Shaping a minibinder for PTS sugar transporter subunit IIA

How can a small helical protein cover a surface where hydrophobic side chains lie among acids, bases and exposed backbone? Burying the former is favorable, but polar groups that lose their water need new partners. This site on PTS sugar transporter subunit IIA from Anaerostipes poses that problem for an 88-residue minibinder.

The target sequence is MNIEDLMTEEKILLYADIHTKEEMIEQLSNLLTGGMDSETKSRLMKEVWKREKDGFTAIGNSVALAHAVSDFISEVSIVCIRSEHEIDWAPQQHVNKNRMVRLVFLFVIPEIMVDDEDREELEVLKQVVLKAGRTEIVQGLLKAVDKEEFRNIISG

The starting binder is MDKEDELVDEFLDLVEDRFPGKSKKSLKNAALYFLYFAAARAQQNDEEDKEEYIKFTLEEIKKFLKIDSENDKKIRELMKKFVKLNKE

Predicted starting complex, target first:
Amino acid sequence: MNIEDLMTEEKILLYADIHTKEEMIEQLSNLLTGGMDSETKSRLMKEVWKREKDGFTAIGNSVALAHAVSDFISEVSIVCIRSEHEIDWAPQQHVNKNRMVRLVFLFVIPEIMVDDEDREELEVLKQVVLKAGRTEIVQGLLKAVDKEEFRNIISG
Amino acid sequence: MDKEDELVDEFLDLVEDRFPGKSKKSLKNAALYFLYFAAARAQQNDEEDKEEYIKFTLEEIKKFLKIDSENDKKIRELMKKFVKLNKE
């Protein structure tokens, strides 16, 4: 299993017209739970906000790694949205030079692994997280003109 | 990697008693993610600031996982080892 197997084109949205953290979390949750019921989306958003309440998930280079640990989504899931606009990702009281983001990943981490396929998915999740921390990769992702180029860069 | 697995298991041993009703296996996925998150954040910061960002990330992990600060020093050293393993 490789990154392309989890980060399919429907998991990626480029050129988004999103201005706020609240909008981004909702859109990421929509993208991840497309094809699932509205209760699952609502539970996911609550778990994401729970983590964001106690800190923020921006890591530098305009990137945030939003996440939820879930007992209601049993698969590793990764979605990503690139906004046309800079979004303030930190709580109002934070003074952090890395607070502005354009590229936000949402990761769902299953609490319980069901089989050996889940281990391969976690390895893919590892690679995506680590690559999102590499400046040269992120600079390419921010400049990618379409999803094919985006996927080639994150997979290379 | 055997070394990553060893570090994750050591981390889980330090925090296991803080999650009544959950097993070491059920926490492994979350632990792996938080260690990778710490590594990604450390890669974005200057070498002089890496210690501070590791401490900051640990405080976030403690809040999220609802763990005490009893083993903070040991957990920070494990996080440093994990960050080092995931550098190129």
């Amino acid at each position: 299993m490789n990154i392309e197997d989890l980060m399919t084109e429907e998991k990626i949205l480029l050129y988004a017209d999103i201005h706020t953290k609240e909008e981004m979390i909702e859109q990421l949750s929509n993208l991840l739970t497309g094809g699932m019921d509205s209760e699952t989306k609502s539970r996911l958003m609550k778990e994401v906000w729970k983590r964001e309440k106690d800190g923020f998930t921006a890591i530098g280079n305009s990137v945030a790694l939003a996440h939820a640990v879930s007992d209601f989504i049993s698969e590793v899931s990764i979605v990503c949205i690139r906004s046309e606009h800079e979004i303030d990702w930190a709580p109002q009281q934070h003074v952090n030079k890395n607070r502005m983001v354009r590229l936000v990943f949402l990761f769902v981490i299953p609490e319980i692994m069901v089989d050996d396929e889940d281990r391969e998915e976690l390895e893919v999740l590892k690679q995506v997280v680590l690559k999102a921390g590499r400046t040269e990769i992120v600079q390419g992702l921010l400049k990618a003109v379409d999803k094919e180029e985006f996927r080639n860069i994150i997979s290379g | 990697m055997d070394k990553e697995d060893e570090l994750v298991d050591e981390f889980l041993d330090l925090v296991e008693d803080r999650f009544p009703g959950k097993s070491k296996k059920s926490l492994k996925n979350a632990a792996l993610y938080f260690l990778y998150f710490a590594a990604a954040r450390a890669q974005q910061n200057d070498e002089e600031d890496k210690e501070e960002y590791i401490k900051f990330t640990l405080e976030e992990i403690k809040k999220f996982l609802k763990i005490d600060s009893e083993n903070d020093k040991k957990i920070r050293e494990l996080m440093k080892k994990f960050v080092k393993l995931n550098k190129e």

All structures are computed, and every change in binding is a model's judgment of the interface rather than a measurement. Each round mutates the reference, the best design so far.

1. The binder changes E to Y at position 4, S to K at 26 and E to W at 60. E4 and E60 form salt bridges with target K126 and R51, while S26 grazes the target. How does recognition respond? Predicted recognition suffers greatly, and the starting design stays. No reliable pose emerges, so the loss of those salt bridges is only a plausible cause.

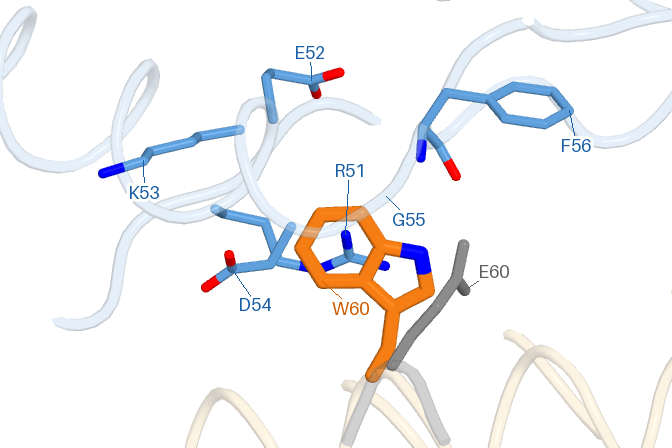
E to W at position 60, overlaid on the earlier pose near target R51 and F56, with the old side chain gray, the new orange and target residues blue. Dashes in these pictures mark polar contacts in a single prediction; some don't hold up in repeat predictions, and the text doesn't count them.

2. Helix 2 takes L to K at position 32, Y to F at 33 and Q to I at 43. L32 has no steady contact, Y33 hydrogen-bonds to target H67 and the L65 backbone, and Q43 meets target G133. Is it true that binding stays about equal? False; the variant is predicted to bind better and becomes the reference. F33 gives up the hydrogen bonds but still lies against target H67, F107, I109, L125 and V129. This mostly hydrophobic pocket may prefer a ring without a hydroxyl, though no mutation is isolated.

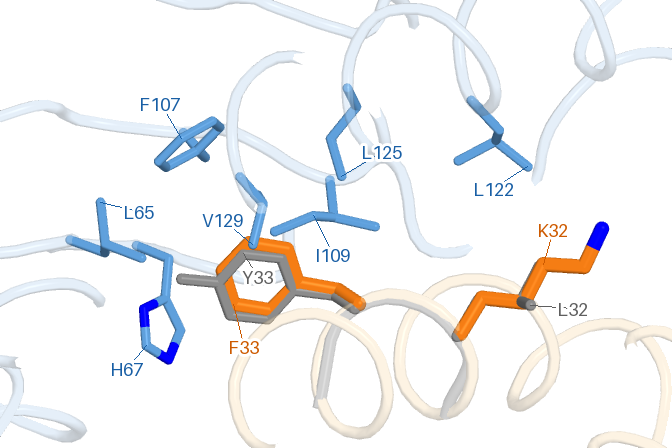
Y to F at position 33 and L to K at 32, with target H67, F107, I109 and L125.

3. Next come F to V at position 33, E to W at 60 and K to H at 63. F33 occupies the pocket, while E60 and K63 on helix 3 meet target R51 and D54. Is this a poorer binder? Yes, it is predicted to be poorer, and is dropped. V33 reaches only target I109, and W60 cannot form the salt bridge. Both losses may contribute.

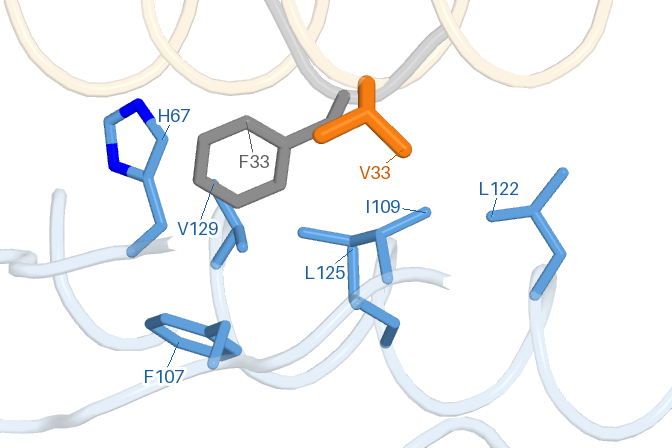
F to V at position 33, with target H67, F107 and I109.

4. The mutations are Q to A at position 44 and K to I at 80. Q44, late in helix 2, hydrogen-bonds to target N61 and the A132 backbone; K80 has no lasting contact. What happens to affinity? Computed affinity rises, and both mutations are kept. A44 sits against target G133 with a hydrogen bond between backbones, while I80 stays out of contact. A small side chain may let the helix approach more closely.

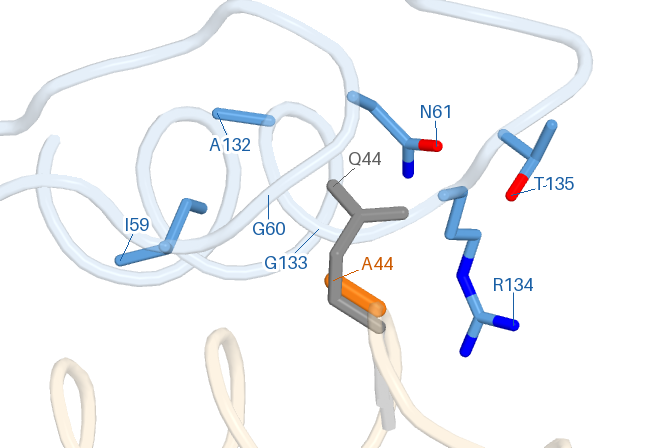
Q to A at position 44, with target N61, A132 and G133.

5. This round brings F to I at position 37, R to A at 41 and K to N at 84. F37 touches target T57, I59, L65 and H67, R41 hydrogen-bonds to the target backbone at F56 and A58, and K84 has no steady partner. Is the set a help or a liability? It improves modelled binding and enters the reference. The pose shifts: I37 rests on target H67, A41 on target I59, and binder F33 and F34 gain target V69 and H67 respectively. Less bulk may let helix 2 settle differently.

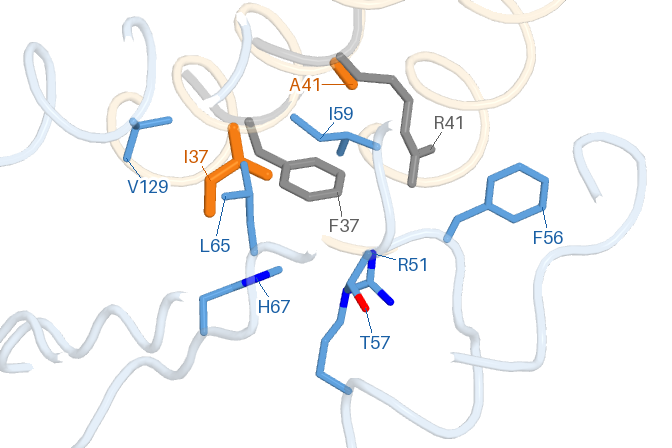
F to I at position 37 and R to A at 41, with target F56, I59 and H67.

6. The variant carries F to Y at position 33, A to L at 39 and E to D at 60. F33 fills the pocket, A39 grazes target L130, and E60 bonds to target R51 and H67. What is the effect on recognition? It suffers greatly in the prediction, so the reference stands. Y33 retains only target I109 and L125. D60 keeps the salt bridge but loses target H67 and lies near target D54. A poorly accommodated hydroxyl and repulsion between acids are both possible causes.

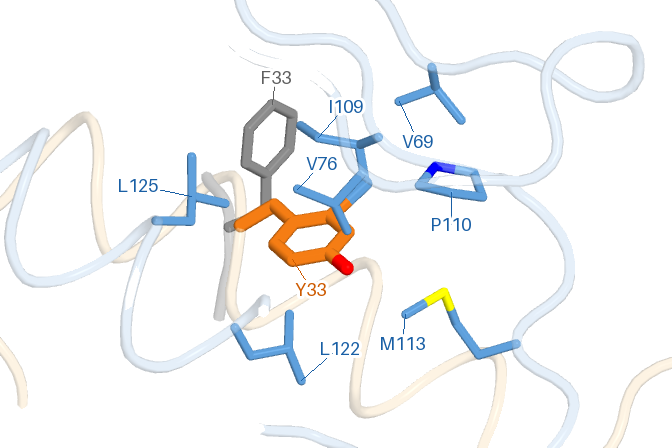
F to Y at position 33, with target V69, I109 and L125.

7. Now take A to R at position 41 and F to E at 56. A41 touches target I59, and binder F56 lies against the target's own F56. True or false: variant and reference bind about equally? False; the variant is expected to bind worse and is set aside. R41 touches target I59 without recovering its earlier hydrogen bonds, and E56 finds no steady partner. Lost aromatic packing or restored bulk could be responsible.

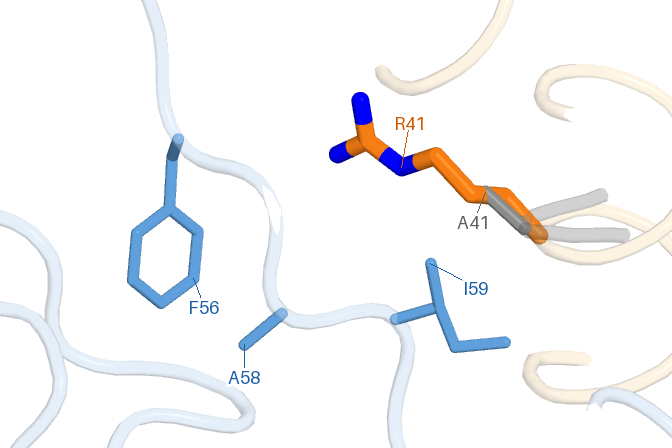
A to R at position 41, with target F56, A58 and I59.

8. The binder receives F to L at position 33, I to E at 43 and F to E at 64. F33 sits in the pocket, I43 on target G133 and R134, and F64 on target V69. Does it bind more poorly? Yes, according to the model, and the reference stays. L33 holds only target H67 and I109, E43 loses target R134, and E64 loses steady contact. Thinner hydrophobic packing is the likely cost.

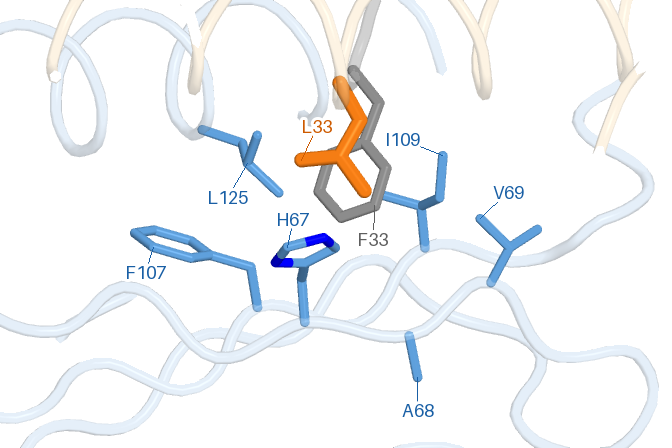
F to L at position 33, with target H67, V69 and I109.

9. Consider A to M at position 30, F to N at 33 and E to Q at 52. A30 grazes target I109, F33 spans the pocket, and E52 touches target F56, H94 and V95. Where does affinity go? Predicted affinity falls, and nothing is kept. M30 gains target V69, but N33 reaches only target I109 and Q52 loosens its contacts. A small polar amide probably suits the pocket poorly.

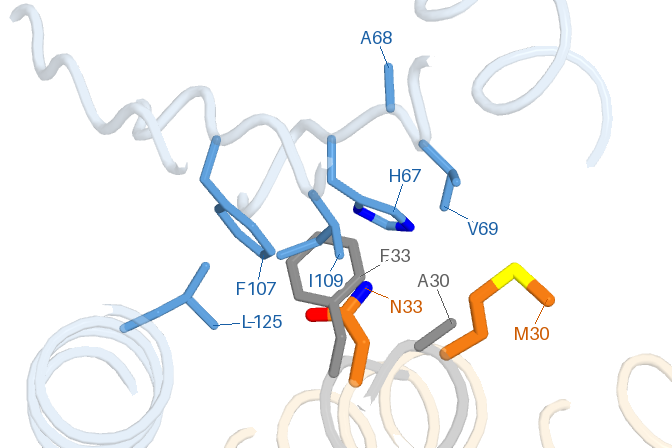
F to N at position 33 and A to M at 30, with target V69, F107 and I109.

10. Here the mutations are I to L at position 37, F to I at 56 and E to Q at 60. The old residues meet target H67, F56, and R51 with H67, respectively. Do the changes help or hinder? Neither; modelled binding is about the same, and the reference remains. L37 adds target L65 and V129, I56 still touches target F56, and Q60 trades its bonds for a hydrogen bond to target D54. Gains and losses may cancel.

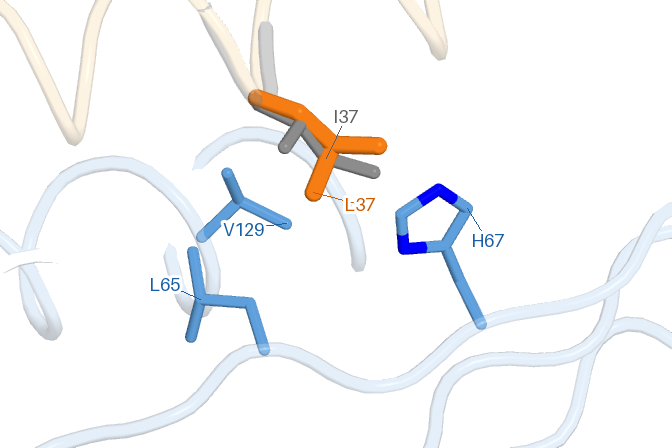
I to L at position 37, with target L65, H67 and V129.

11. Helix 2 takes K to Q at position 25 and A to Q at 30. K25 hydrogen-bonds to the backbone of target V114, near the like charge of target R119, and A30 brushes target I109. How is recognition affected? Predicted recognition looks essentially the same, and neither mutation is kept. Q25 makes only glancing contact, while Q30 bonds to the backbone of target E111. One hydrogen bond may substitute for the other.

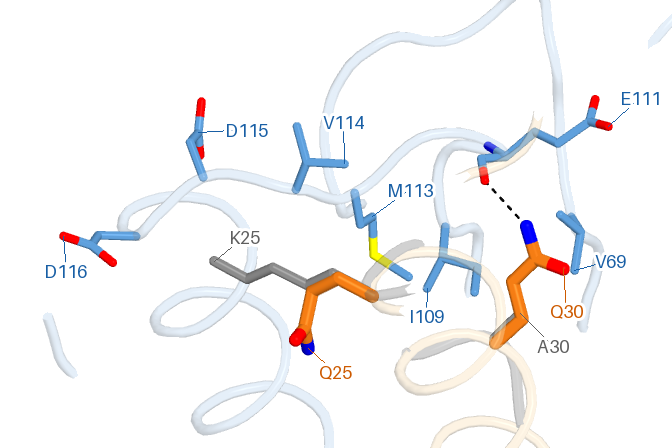
K to Q at position 25 and A to Q at 30, with target E111, M113 and V114.

12. This variant has F to A at position 64 and K to R at 87. F64 rests on target V69, and the backbone of K87, in helix 4, bonds to target R134. Is it true that binding matches the reference? False; computed binding is far worse, and the pair is dropped. The pose shifts, A64 meets target D54, R87 scarcely reaches target R134, and binder F33 loses target V69. The ring at 64 may help hold the binder's orientation, though either mutation could matter.

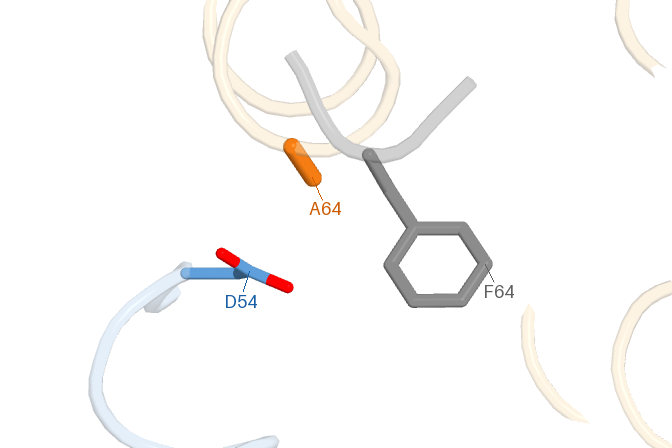
F to A at position 64 beside target D54, with the old binder overlaid on the new pose.

13. The next pair is F to I at position 33 and F to W at 64. Both old rings touch target V69, F33 from within the pocket. Is the result a poorer binder? Yes, it is modelled as poorer, leaving the reference in place. I33 touches target I109, L122 and L125 but misses H67, V69 and F107, and W64 has no steady contact. Shape seems to matter as well as hydrophobicity.

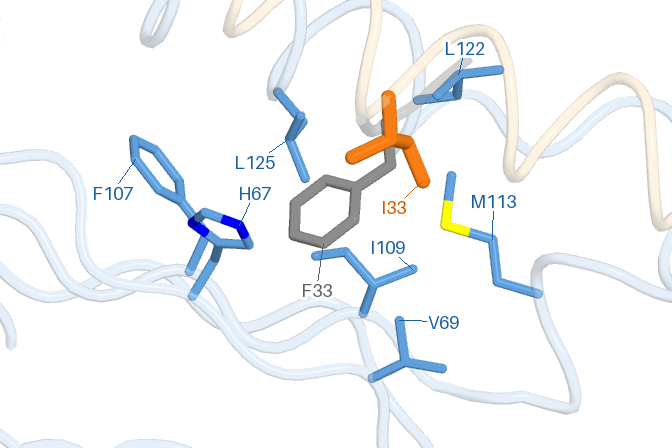
F to I at position 33, with target F107, I109, L122 and L125.

14. The binder changes E to L at position 4, N to S at 29 and K to F at 63. E4 and K63 form salt bridges with target K126 and D54, and N29 bonds to the backbone of target M113. What becomes of affinity? Predicted affinity falls sharply, and the set is discarded. L4 and F63 have no lasting partners, and S29 keeps only target L122. Losing these polar links together probably explains the drop.

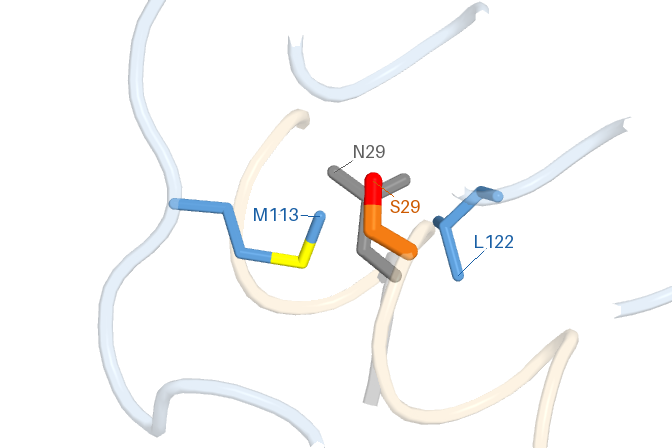
N to S at position 29, with target M113 and L122.

15. Take K to V at position 32, N to Q at 45 and E to H at 60. K32 lies on target L122, loop residue N45 bonds to target N98 and the I59 backbone, and E60 pairs with target R51. Is this an improvement or a liability? It is a predicted liability and is not kept. Q45 preserves its bonds, V32 leaves target L122, and H60 swaps the salt bridge for a hydrogen bond to target D54. Binder E4 also loses its salt bridge, so weaker charge pairing may contribute.

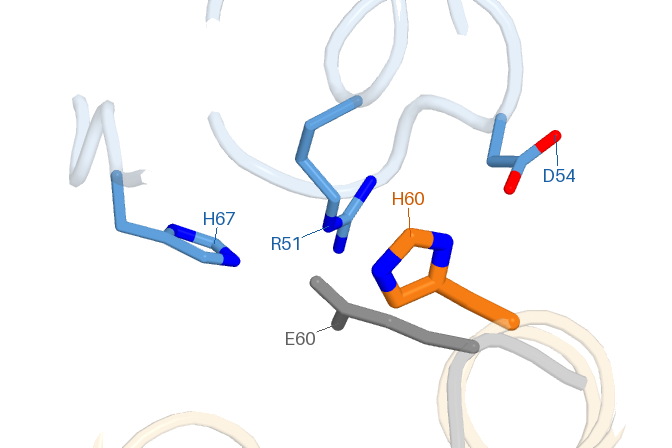
E to H at position 60, with target R51, D54 and H67.

16. This round introduces E to R at position 4, D to A at 5 and A to E at 44. On helix 1, E4 pairs with target K126 and D5 has no steady partner; A44 sits against target I59 and G133. How does recognition fare? Modelled recognition suffers greatly, and the reference stands. E44 gains bonds to target R134 and T135 but leaves alanine's contacts behind, and R4 loses the salt bridge. Charge reversal at 4 or bulk at 44 may outweigh the new bonds.

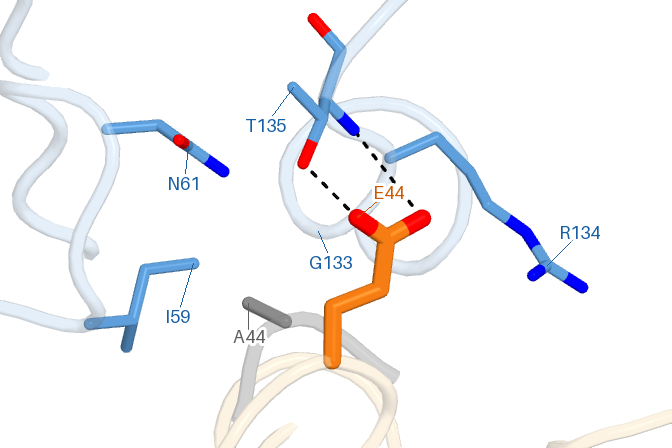
A to E at position 44, with target I59, G133, R134 and T135.

17. The mutations are Y to F at position 36, I to K at 37 and F to Y at 56. Y36 touches target L122 and K126, I37 target H67, and binder F56 target F56. True or false: binding is about equal? False; the variant is predicted to bind worse and is dropped. F36 exchanges target L122 for V129, K37 still meets target H67, and Y56 adds a hydrogen bond to target N96. The contacts give no clear explanation, though partly burying a lysine could be costly.

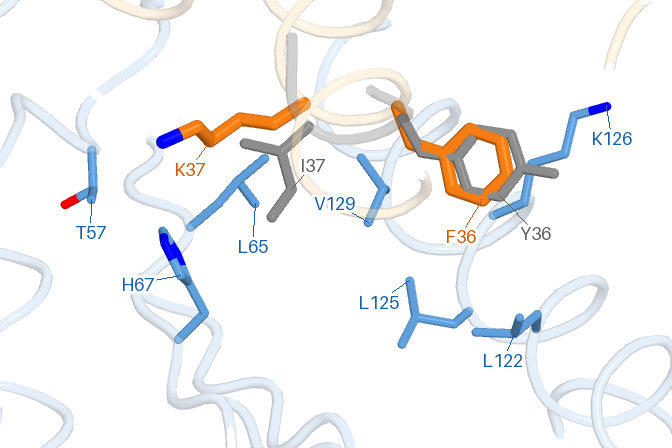
Y to F at position 36 and I to K at 37, with target H67, L122, K126 and V129.

The best design is the reference from round 5, which combines the mutations of rounds 2, 4 and 5. It is predicted to bind far better than the start, with a confidently modelled interface.

Its sequence is MDKEDELVDEFLDLVEDRFPGKSKKSLKNAAKFFLYIAAAAAIANDEEDKEEYIKFTLEEIKKFLKIDSENDKKIRELMIKFVNLNKE

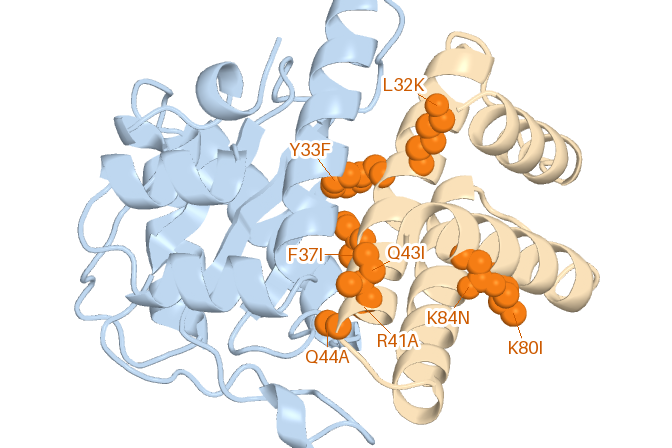
The final complex, with the target pale blue, the binder pale orange and side chains that differ from the start as orange spheres.

The predictions favor a hydrophobic face on helix 2, centered on phenylalanine at binder position 33 against target H67, V69, F107, I109 and L125. They also favor an aliphatic residue at 37 and alanines at 41 and 44, near target I59 and G133. From helix 3, they favor a hydrophobic residue at 56 and phenylalanine at 64.

Around this core, the favored design pairs binder E4, E60 and K63 with target K126, R51 and D54, and binder N29 bonds to the target backbone. Glutamine at 60 appears tolerable in one combination.

Predicted binding is poorer in variants that replace the phenylalanine at 33 or 64, put charge at 37, 41, 44 or 56, or remove the acid at 4, so these are the changes to avoid. Because every round combines mutations, each preference for a single position remains an inference.